# Nanobody replacements against an archaeal HTH cro/C1-type protein

The target is an HTH cro/C1-type domain-containing protein from Archaea: MISKKESYDYVAAKFIPIVRSKAAMVLFSEYGLTQQSISKMLGVSQAEVSKYLSGKGTKDEGIKISDRDIEAFAQSIVIKDEYNAQKIVCGICPKGASKSCHIMIK

The starting nanobody, numbered sequentially along the chain: QVQLVESGGGLVQAGGSLRLSCAASGSDLSTRIVGWYRQAPGKQRELVAAINPNDLTAYADSVKGRFTLSRDNAKNTVYLQMNSLKPEDTAVYYCNVLGSAKYWGQGTQVTVSS

Predicted starting complex, target first:
Amino acid sequence: MISKKESYDYVAAKFIPIVRSKAAMVLFSEYGLTQQSISKMLGVSQAEVSKYLSGKGTKDEGIKISDRDIEAFAQSIVIKDEYNAQKIVCGICPKGASKSCHIMIK
Amino acid sequence: QVQLVESGGGLVQAGGSLRLSCAASGSDLSTRIVGWYRQAPGKQRELVAAINPNDLTAYADSVKGRFTLSRDNAKNTVYLQMNSLKPEDTAVYYCNVLGSAKYWGQGTQVTVSS
Repeated sequence: MISKKESYDYVAAKFIPIVRSKAAMVLFSEYGLTQQSISKMLGVSQAEVSKYLSGKGTKDEGIKISDRDIEAFAQSIVIKDEYNAQKIVCGICPKGASKSCHIMIK
Repeated sequence: QVQLVESGGGLVQAGGSLRLSCAASGSDLSTRIVGWYRQAPGKQRELVAAINPNDLTAYADSVKGRFTLSRDNAKNTVYLQMNSLKPEDTAVYYCNVLGSAKYWGQGTQVTVSS
């Protein structure tokens, strides 16, 4: 049984960083954005973006996110469609943590 | 293979206007997010404006209120109307379809004199 606090910790510590990491790769490699622009779009430091792009420190341990969903999220971030970005995150969030996945990437 | 041709650049005085065109072949721009980027000498390429298939637009803070994106689906073309131009807008301007290959055209030079 996952408590509400454990679900919140899971989303913040595991799920959202994975979404950010995958989105950063799309923004950099497919959309041609700089690390500085990606940092601003995702609301994280440039050091964190660099870490995402190197592939270190992130593991997909049982979290499956389709390329299509990540692409849709990245596009929503670029066009500043916050509602659609949040809708996508909530739709792919693991069932046991769904209420905690309302956290938006600014 | 998507081919994008930028045009409409030139030399203009500060306060002036230019309209850039992005014409595409090999991809239907009406189903894609199209972005305008610029690269000034010694700087990294930056995204300045983007438009999605539903005509939702986003702009960099440095150009908001002065630049306007539009799309003509019949001509498979995206336009960037640039008004109140400043010397800081001097750059080579590129368009690209977001999510496609790493293709970049030659761009179109915009030079704004003071």

All structures and binding outcomes here are computed, and none has been checked by experiment.

## Around CDR1 and CDR2

If the binder acquires Ile33Val and Ile51Glu, the complex is predicted to be far less stable. In the parent sequence, CDR1's Ile33 rests against target Gln75 and CDR2's Ile51 grazes target Ile79, but the mutant has no reliable pose. Shortening the first or charging the normally buried second could each be responsible.

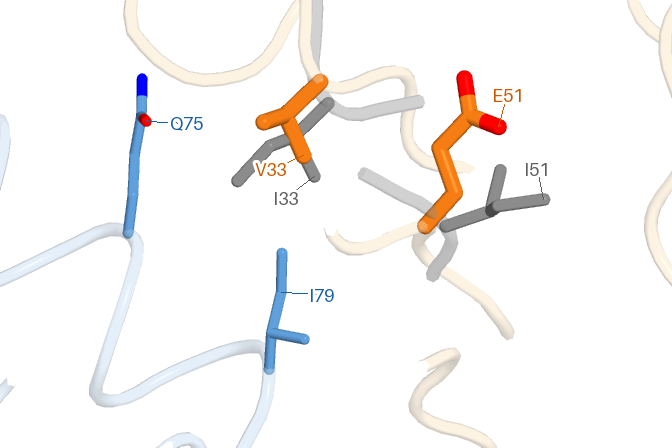
Ile33Val and Ile51Glu near target Gln75 and Ile79, with old side chains gray, new ones orange and target residues blue. Dashes in these pictures mark polar contacts in a single prediction; the text follows the consensus of the predictions, so the two can differ.

With Asn52Ser in CDR2, the binder is expected to bind about as before. Serine lies against target Ile79 just as asparagine does, so the amide seems dispensable. The parent sequence keeps Asn52.

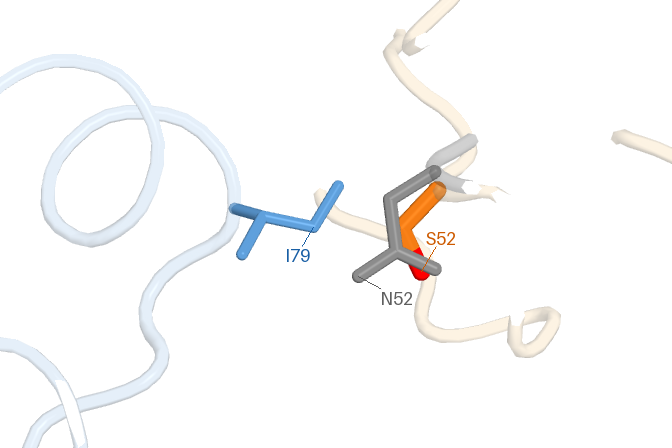
Asn52Ser beside target Ile79.

For predicted binding, the pair Leu56Tyr and Leu98Phe is detrimental. Leu56 in CDR2 contacts target Ile79 and Asp81, while Leu98 in CDR3 contacts target Tyr31 and Val78. With both made aromatic, the binder cannot be placed confidently. Crowding is plausible, though this mutant cannot tell us where.

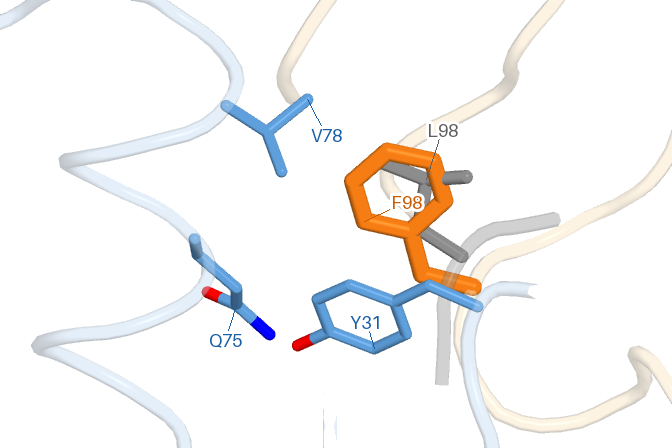
Leu98Phe among target Tyr31, Gln75 and Val78.

Owing to Ile33His and Tyr59Val, the modelled complex strengthens. His33 keeps the contact with target Gln75, and Val59 in CDR2 keeps the backbone hydrogen bond to target Lys80. Meanwhile, framework Lys64 no longer sits close to Lys80, which may relieve repulsion between positive charges. Neither replacement can be credited alone, and both enter the parent sequence.

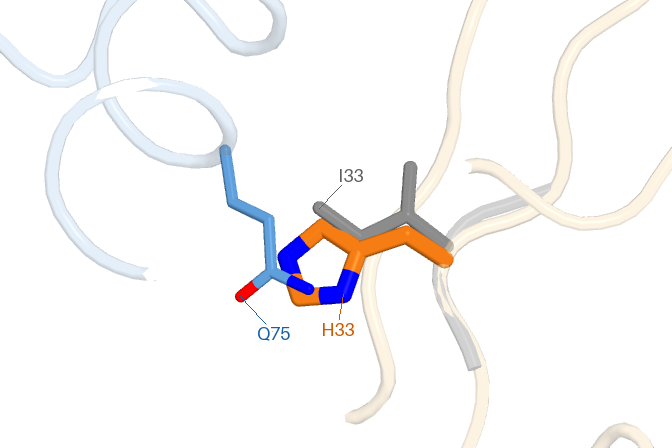
Ile33His beside target Gln75.

The single mutant Leu56Tyr behaves in the prediction as a severely compromised binder. Leucine's fit against target Ile79 and Asp81 gives way to no dependable pose. Tyrosine is thus damaging on its own, perhaps because its broad, rigid ring cannot settle there.

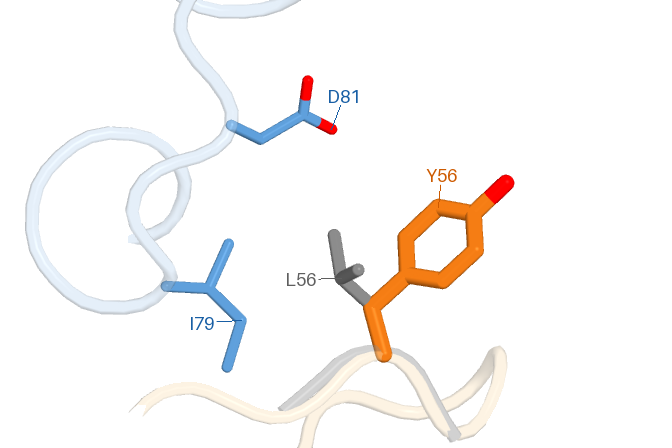
Leu56Tyr overlaid on the parent pose, with target Ile79 and Asp81.

If the binder instead acquires Leu56Arg, the complex is predicted to be more stable. Arginine retains the packing against target Ile79 and Asp81 and adds hydrogen bonds to the backbone of target Ile79 and Lys80. Its flexible stem probably stands in for leucine while its guanidinium group reaches the carbonyls. Arg56 joins the parent sequence.

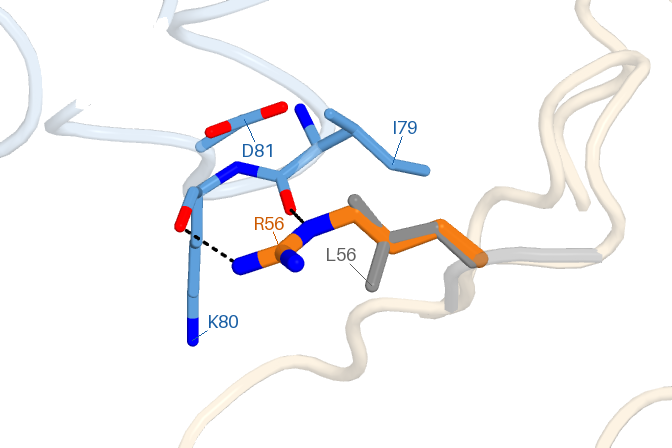
Leu56Arg with target Ile79, Lys80 and Asp81.

Given Ala50Arg in CDR2, the binder is expected to bind far less readily. Ala50 only brushes target Val78 and Ile79, and the mutant finds no convincing pose. A long, charged side chain probably has too little room against these hydrophobic residues.

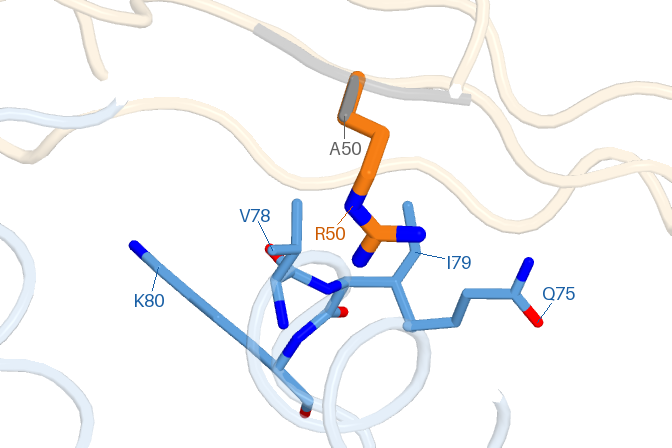
Ala50Arg overlaid on the parent pose, with target Gln75, Val78, Ile79 and Lys80.

## The CDR3 loop

For predicted binding, Leu98Ile is highly detrimental. Leucine nestles against target Tyr31 and Val78, yet its isomer leaves the binder without a trustworthy placement. Isoleucine branches closer to the backbone, which suggests that this spot reads shape as well as hydrophobicity.

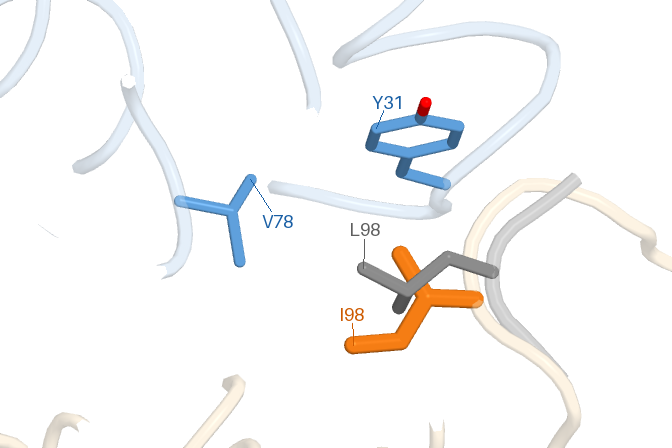
Leu98Ile overlaid on the parent pose, with target Tyr31 and Val78.

Owing to Leu98Ala and Ser100Thr, the modelled complex weakens drastically and its pose becomes uncertain. Alanine removes most of the side chain that meets target Tyr31 and Val78. Threonine adds a branch where Ser100 makes a backbone-to-backbone hydrogen bond with target Glu30. I suspect the lost leucine, but the effects are not separated.

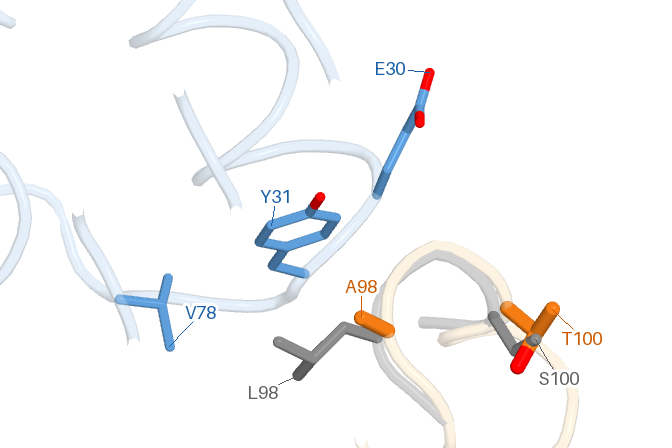
Leu98Ala and Ser100Thr overlaid on the parent pose, with target Glu30, Tyr31 and Val78.

The mutant with Arg56Gln and Ala101Gly is predicted to be a much poorer binder, with no settled pose. Glutamine is shorter than arginine and may miss the backbone of target Ile79 and Lys80. In CDR3, Ala101 forms a backbone hydrogen bond with target Glu30 and packs against Glu30 and Tyr31, and glycine lacks its methyl group.

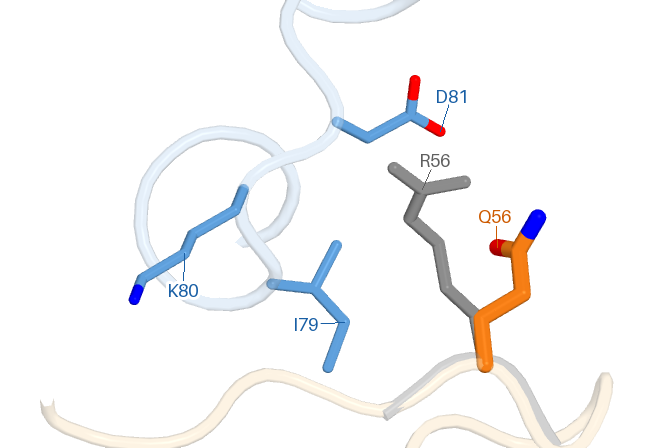
Arg56Gln overlaid on the parent pose, with target Ile79, Lys80 and Asp81.

If the binder takes only Ala101Gly, the complex is predicted to be less stable. The backbone bond to target Glu30 survives, but the packing against Glu30 and Tyr31 goes, so the methyl appears useful. This loss is milder than the double mutant's, implying that Arg56Gln adds damage there.

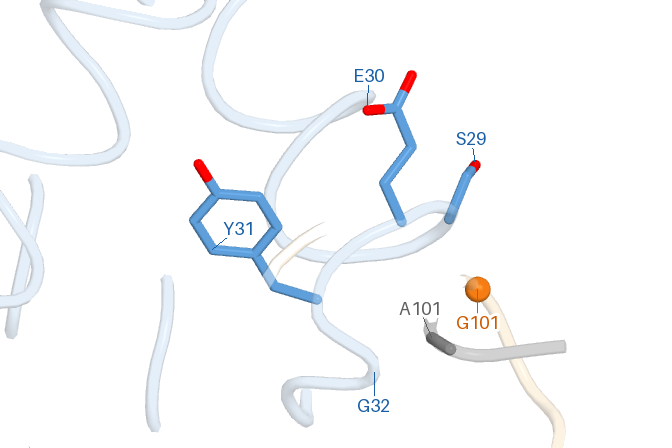
Ala101Gly beside target Ser29, Glu30, Tyr31 and Gly32.

Carrying Ser100Gln, the binder is expected to bind more readily. Both residues make the same backbone hydrogen bond with target Glu30, so the contacts do not explain the gain. Gln100 is carried into the parent sequence.

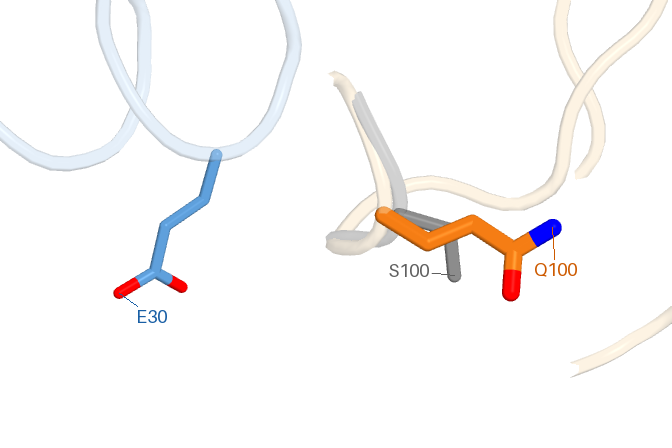
Ser100Gln beside target Glu30.

## Back to CDR2 and CDR1

For predicted binding, combining Arg56Lys with Ala58Phe is very harmful, and no clear pose emerges. Lysine keeps the charge but lacks the forked head with which arginine can bond to the backbone of target Ile79 and Lys80. Phenylalanine puts a large ring where CDR2's little Ala58 lies against the same two residues. Either could be the problem.

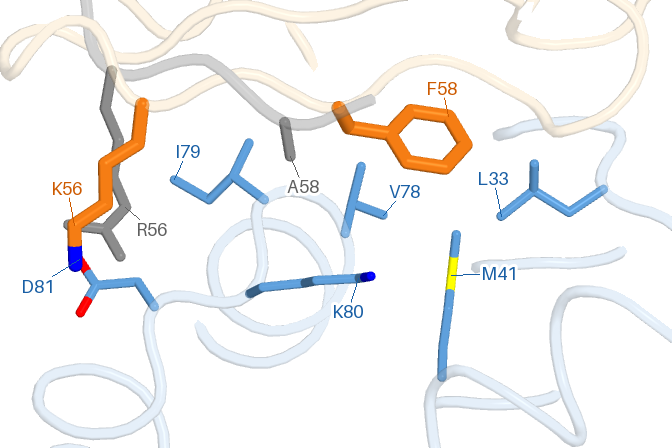
Ala58Phe and Arg56Lys with target Leu33, Met41, Val78, Ile79, Lys80 and Asp81.

Owing to His33Lys and Val59Gln, the modelled complex weakens sharply and cannot be positioned reliably. In the parent sequence, His33 meets target Gln75 and Val59 bonds to target Lys80 through its backbone. Since that bond needs no particular side chain, the new charge at 33 is a reasonable suspect, though it is not tested alone.

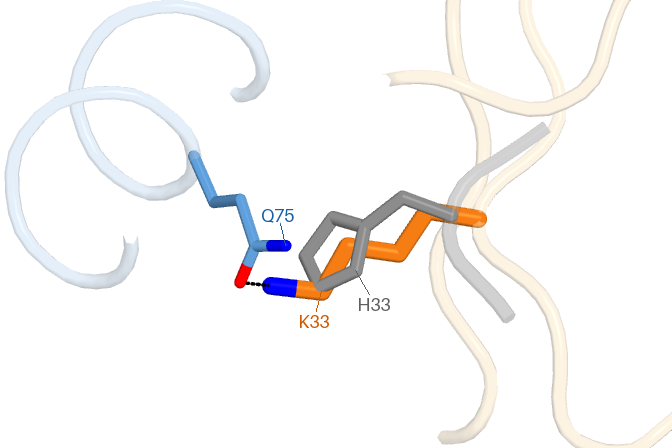
His33Lys beside target Gln75.

The mutant with Ala50Leu and Arg56Asn comes out as a badly compromised binder in the prediction, lacking a credible pose. Leucine may overfill the space beside target Val78 and Ile79, which alanine just reaches. Asparagine is probably too short to reproduce arginine's bonds to the backbone of target Ile79 and Lys80. Their shares of the loss are unknown.

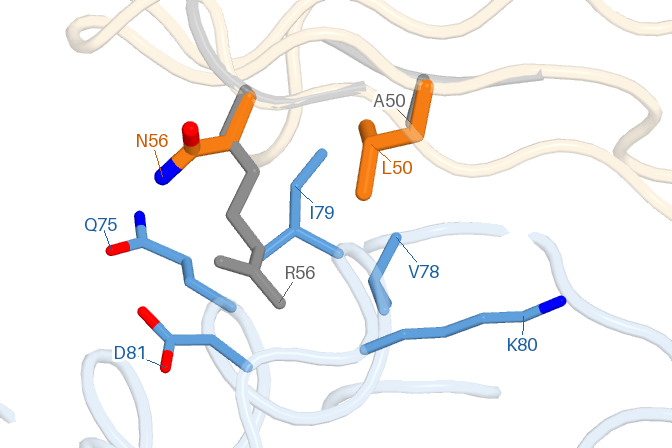
Arg56Asn and Ala50Leu overlaid on the parent pose, with target Gln75, Val78, Ile79, Lys80 and Asp81.

## The loops facing target Tyr31 and Val78

If the binder acquires Leu98Lys, the complex is predicted to be far less stable. Lysine keeps target Tyr31 but trades Val78 for Glu30, and the change spreads. The binder's Asn52 meets target Gln75 in place of His33, and Arg56 exchanges both hydrogen bonds to the target backbone for a salt bridge with target Asp81. That bridge does not compensate, and Leu98 seems to help hold the whole interface in register.

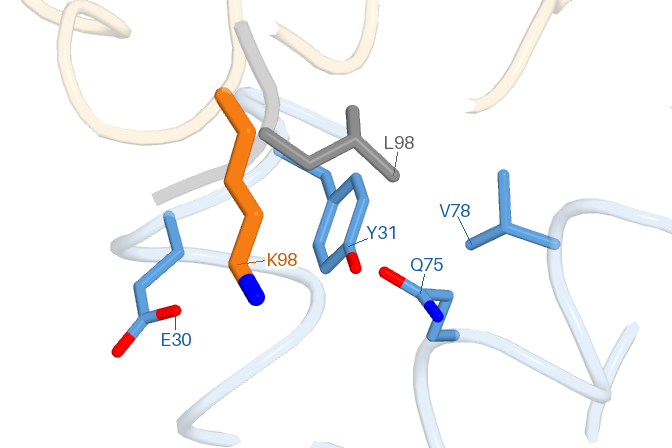
Leu98Lys among target Glu30, Tyr31, Gln75 and Val78.

With Ala101Pro, the binder is expected to bind far less readily. Proline has no backbone NH to donate and restricts the loop, which may be why the hydrogen bond to target Glu30 and the packing on Glu30 and Tyr31 vanish. The binder's Lys102 steps in, bonding to the Glu30 backbone and touching Tyr31, but Leu98 loses target Val78.

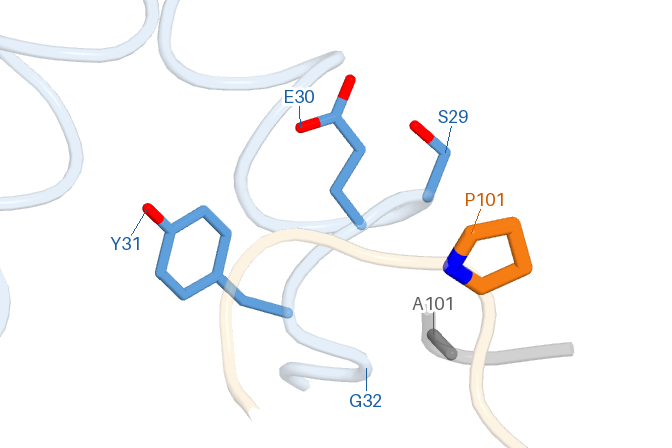
Ala101Pro beside target Ser29, Glu30, Tyr31 and Gly32.

For predicted binding, Ala50Val with Ile51Val is roughly neutral. Val50 packs against target Val78 and Ile79 more fully than alanine does, and Val51, like isoleucine, only skims Ile79. However, Leu98 loses its contact with Val78, so one contact may simply offset another. The parent sequence stays unchanged.

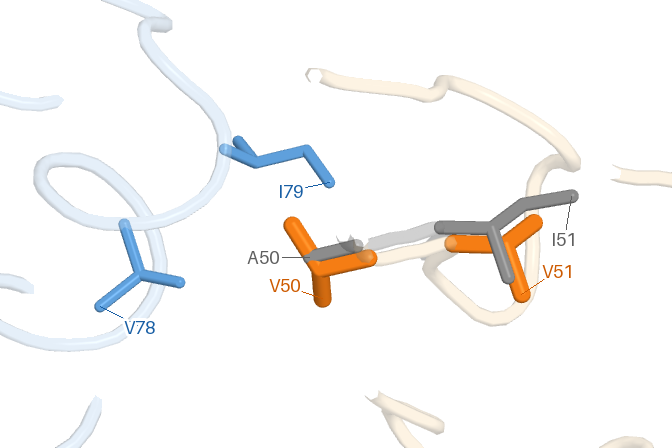
Ala50Val and Ile51Val beside target Val78 and Ile79.

## What the target wants from a binder

The best design carries Ile33His, Leu56Arg, Tyr59Val and Ser100Gln, and has a confidently modelled interface that is predicted to be far better than the starting one: QVQLVESGGGLVQAGGSLRLSCAASGSDLSTRHVGWYRQAPGKQRELVAAINPNDRTAVADSVKGRFTLSRDNAKNTVYLQMNSLKPEDTAVYYCNVLGQAKYWGQGTQVTVSS

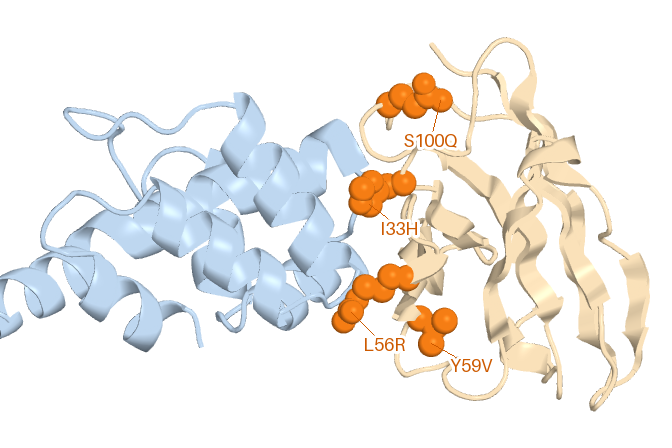
The final complex, with the target pale blue, the binder pale orange and the side chains that differ from the start as orange spheres.

The predictions favor a binder that holds two patches. At target Glu30 and Tyr31, CDR3 residues 99 to 101 hydrogen-bond to the Glu30 backbone, with glutamine preferred over serine at 100 and alanine best at 101. Leucine at 98 bridges target Tyr31 and Val78. Framework Tyr37, Gln44 and Leu47, never varied, meet the target's Tyr31 backbone, Thr34 and Leu33 respectively.

From target Gln75 to Asp81, the predictions favor arginine at 56 for combining packing with hydrogen bonds to the target backbone. His33 and Val59 are favored as a pair. Position 52 accepts asparagine or serine, and position 50 suits alanine, with valine tolerated alongside Val51. Ala58 is best left small, although phenylalanine is tested only in combination.

The models argue against arginine at 50, tyrosine at 56, isoleucine or lysine at 98, and glycine or proline at 101. Every mutant that gives up Leu98 or Arg56 is predicted to bind worse, so those are the residues to protect first.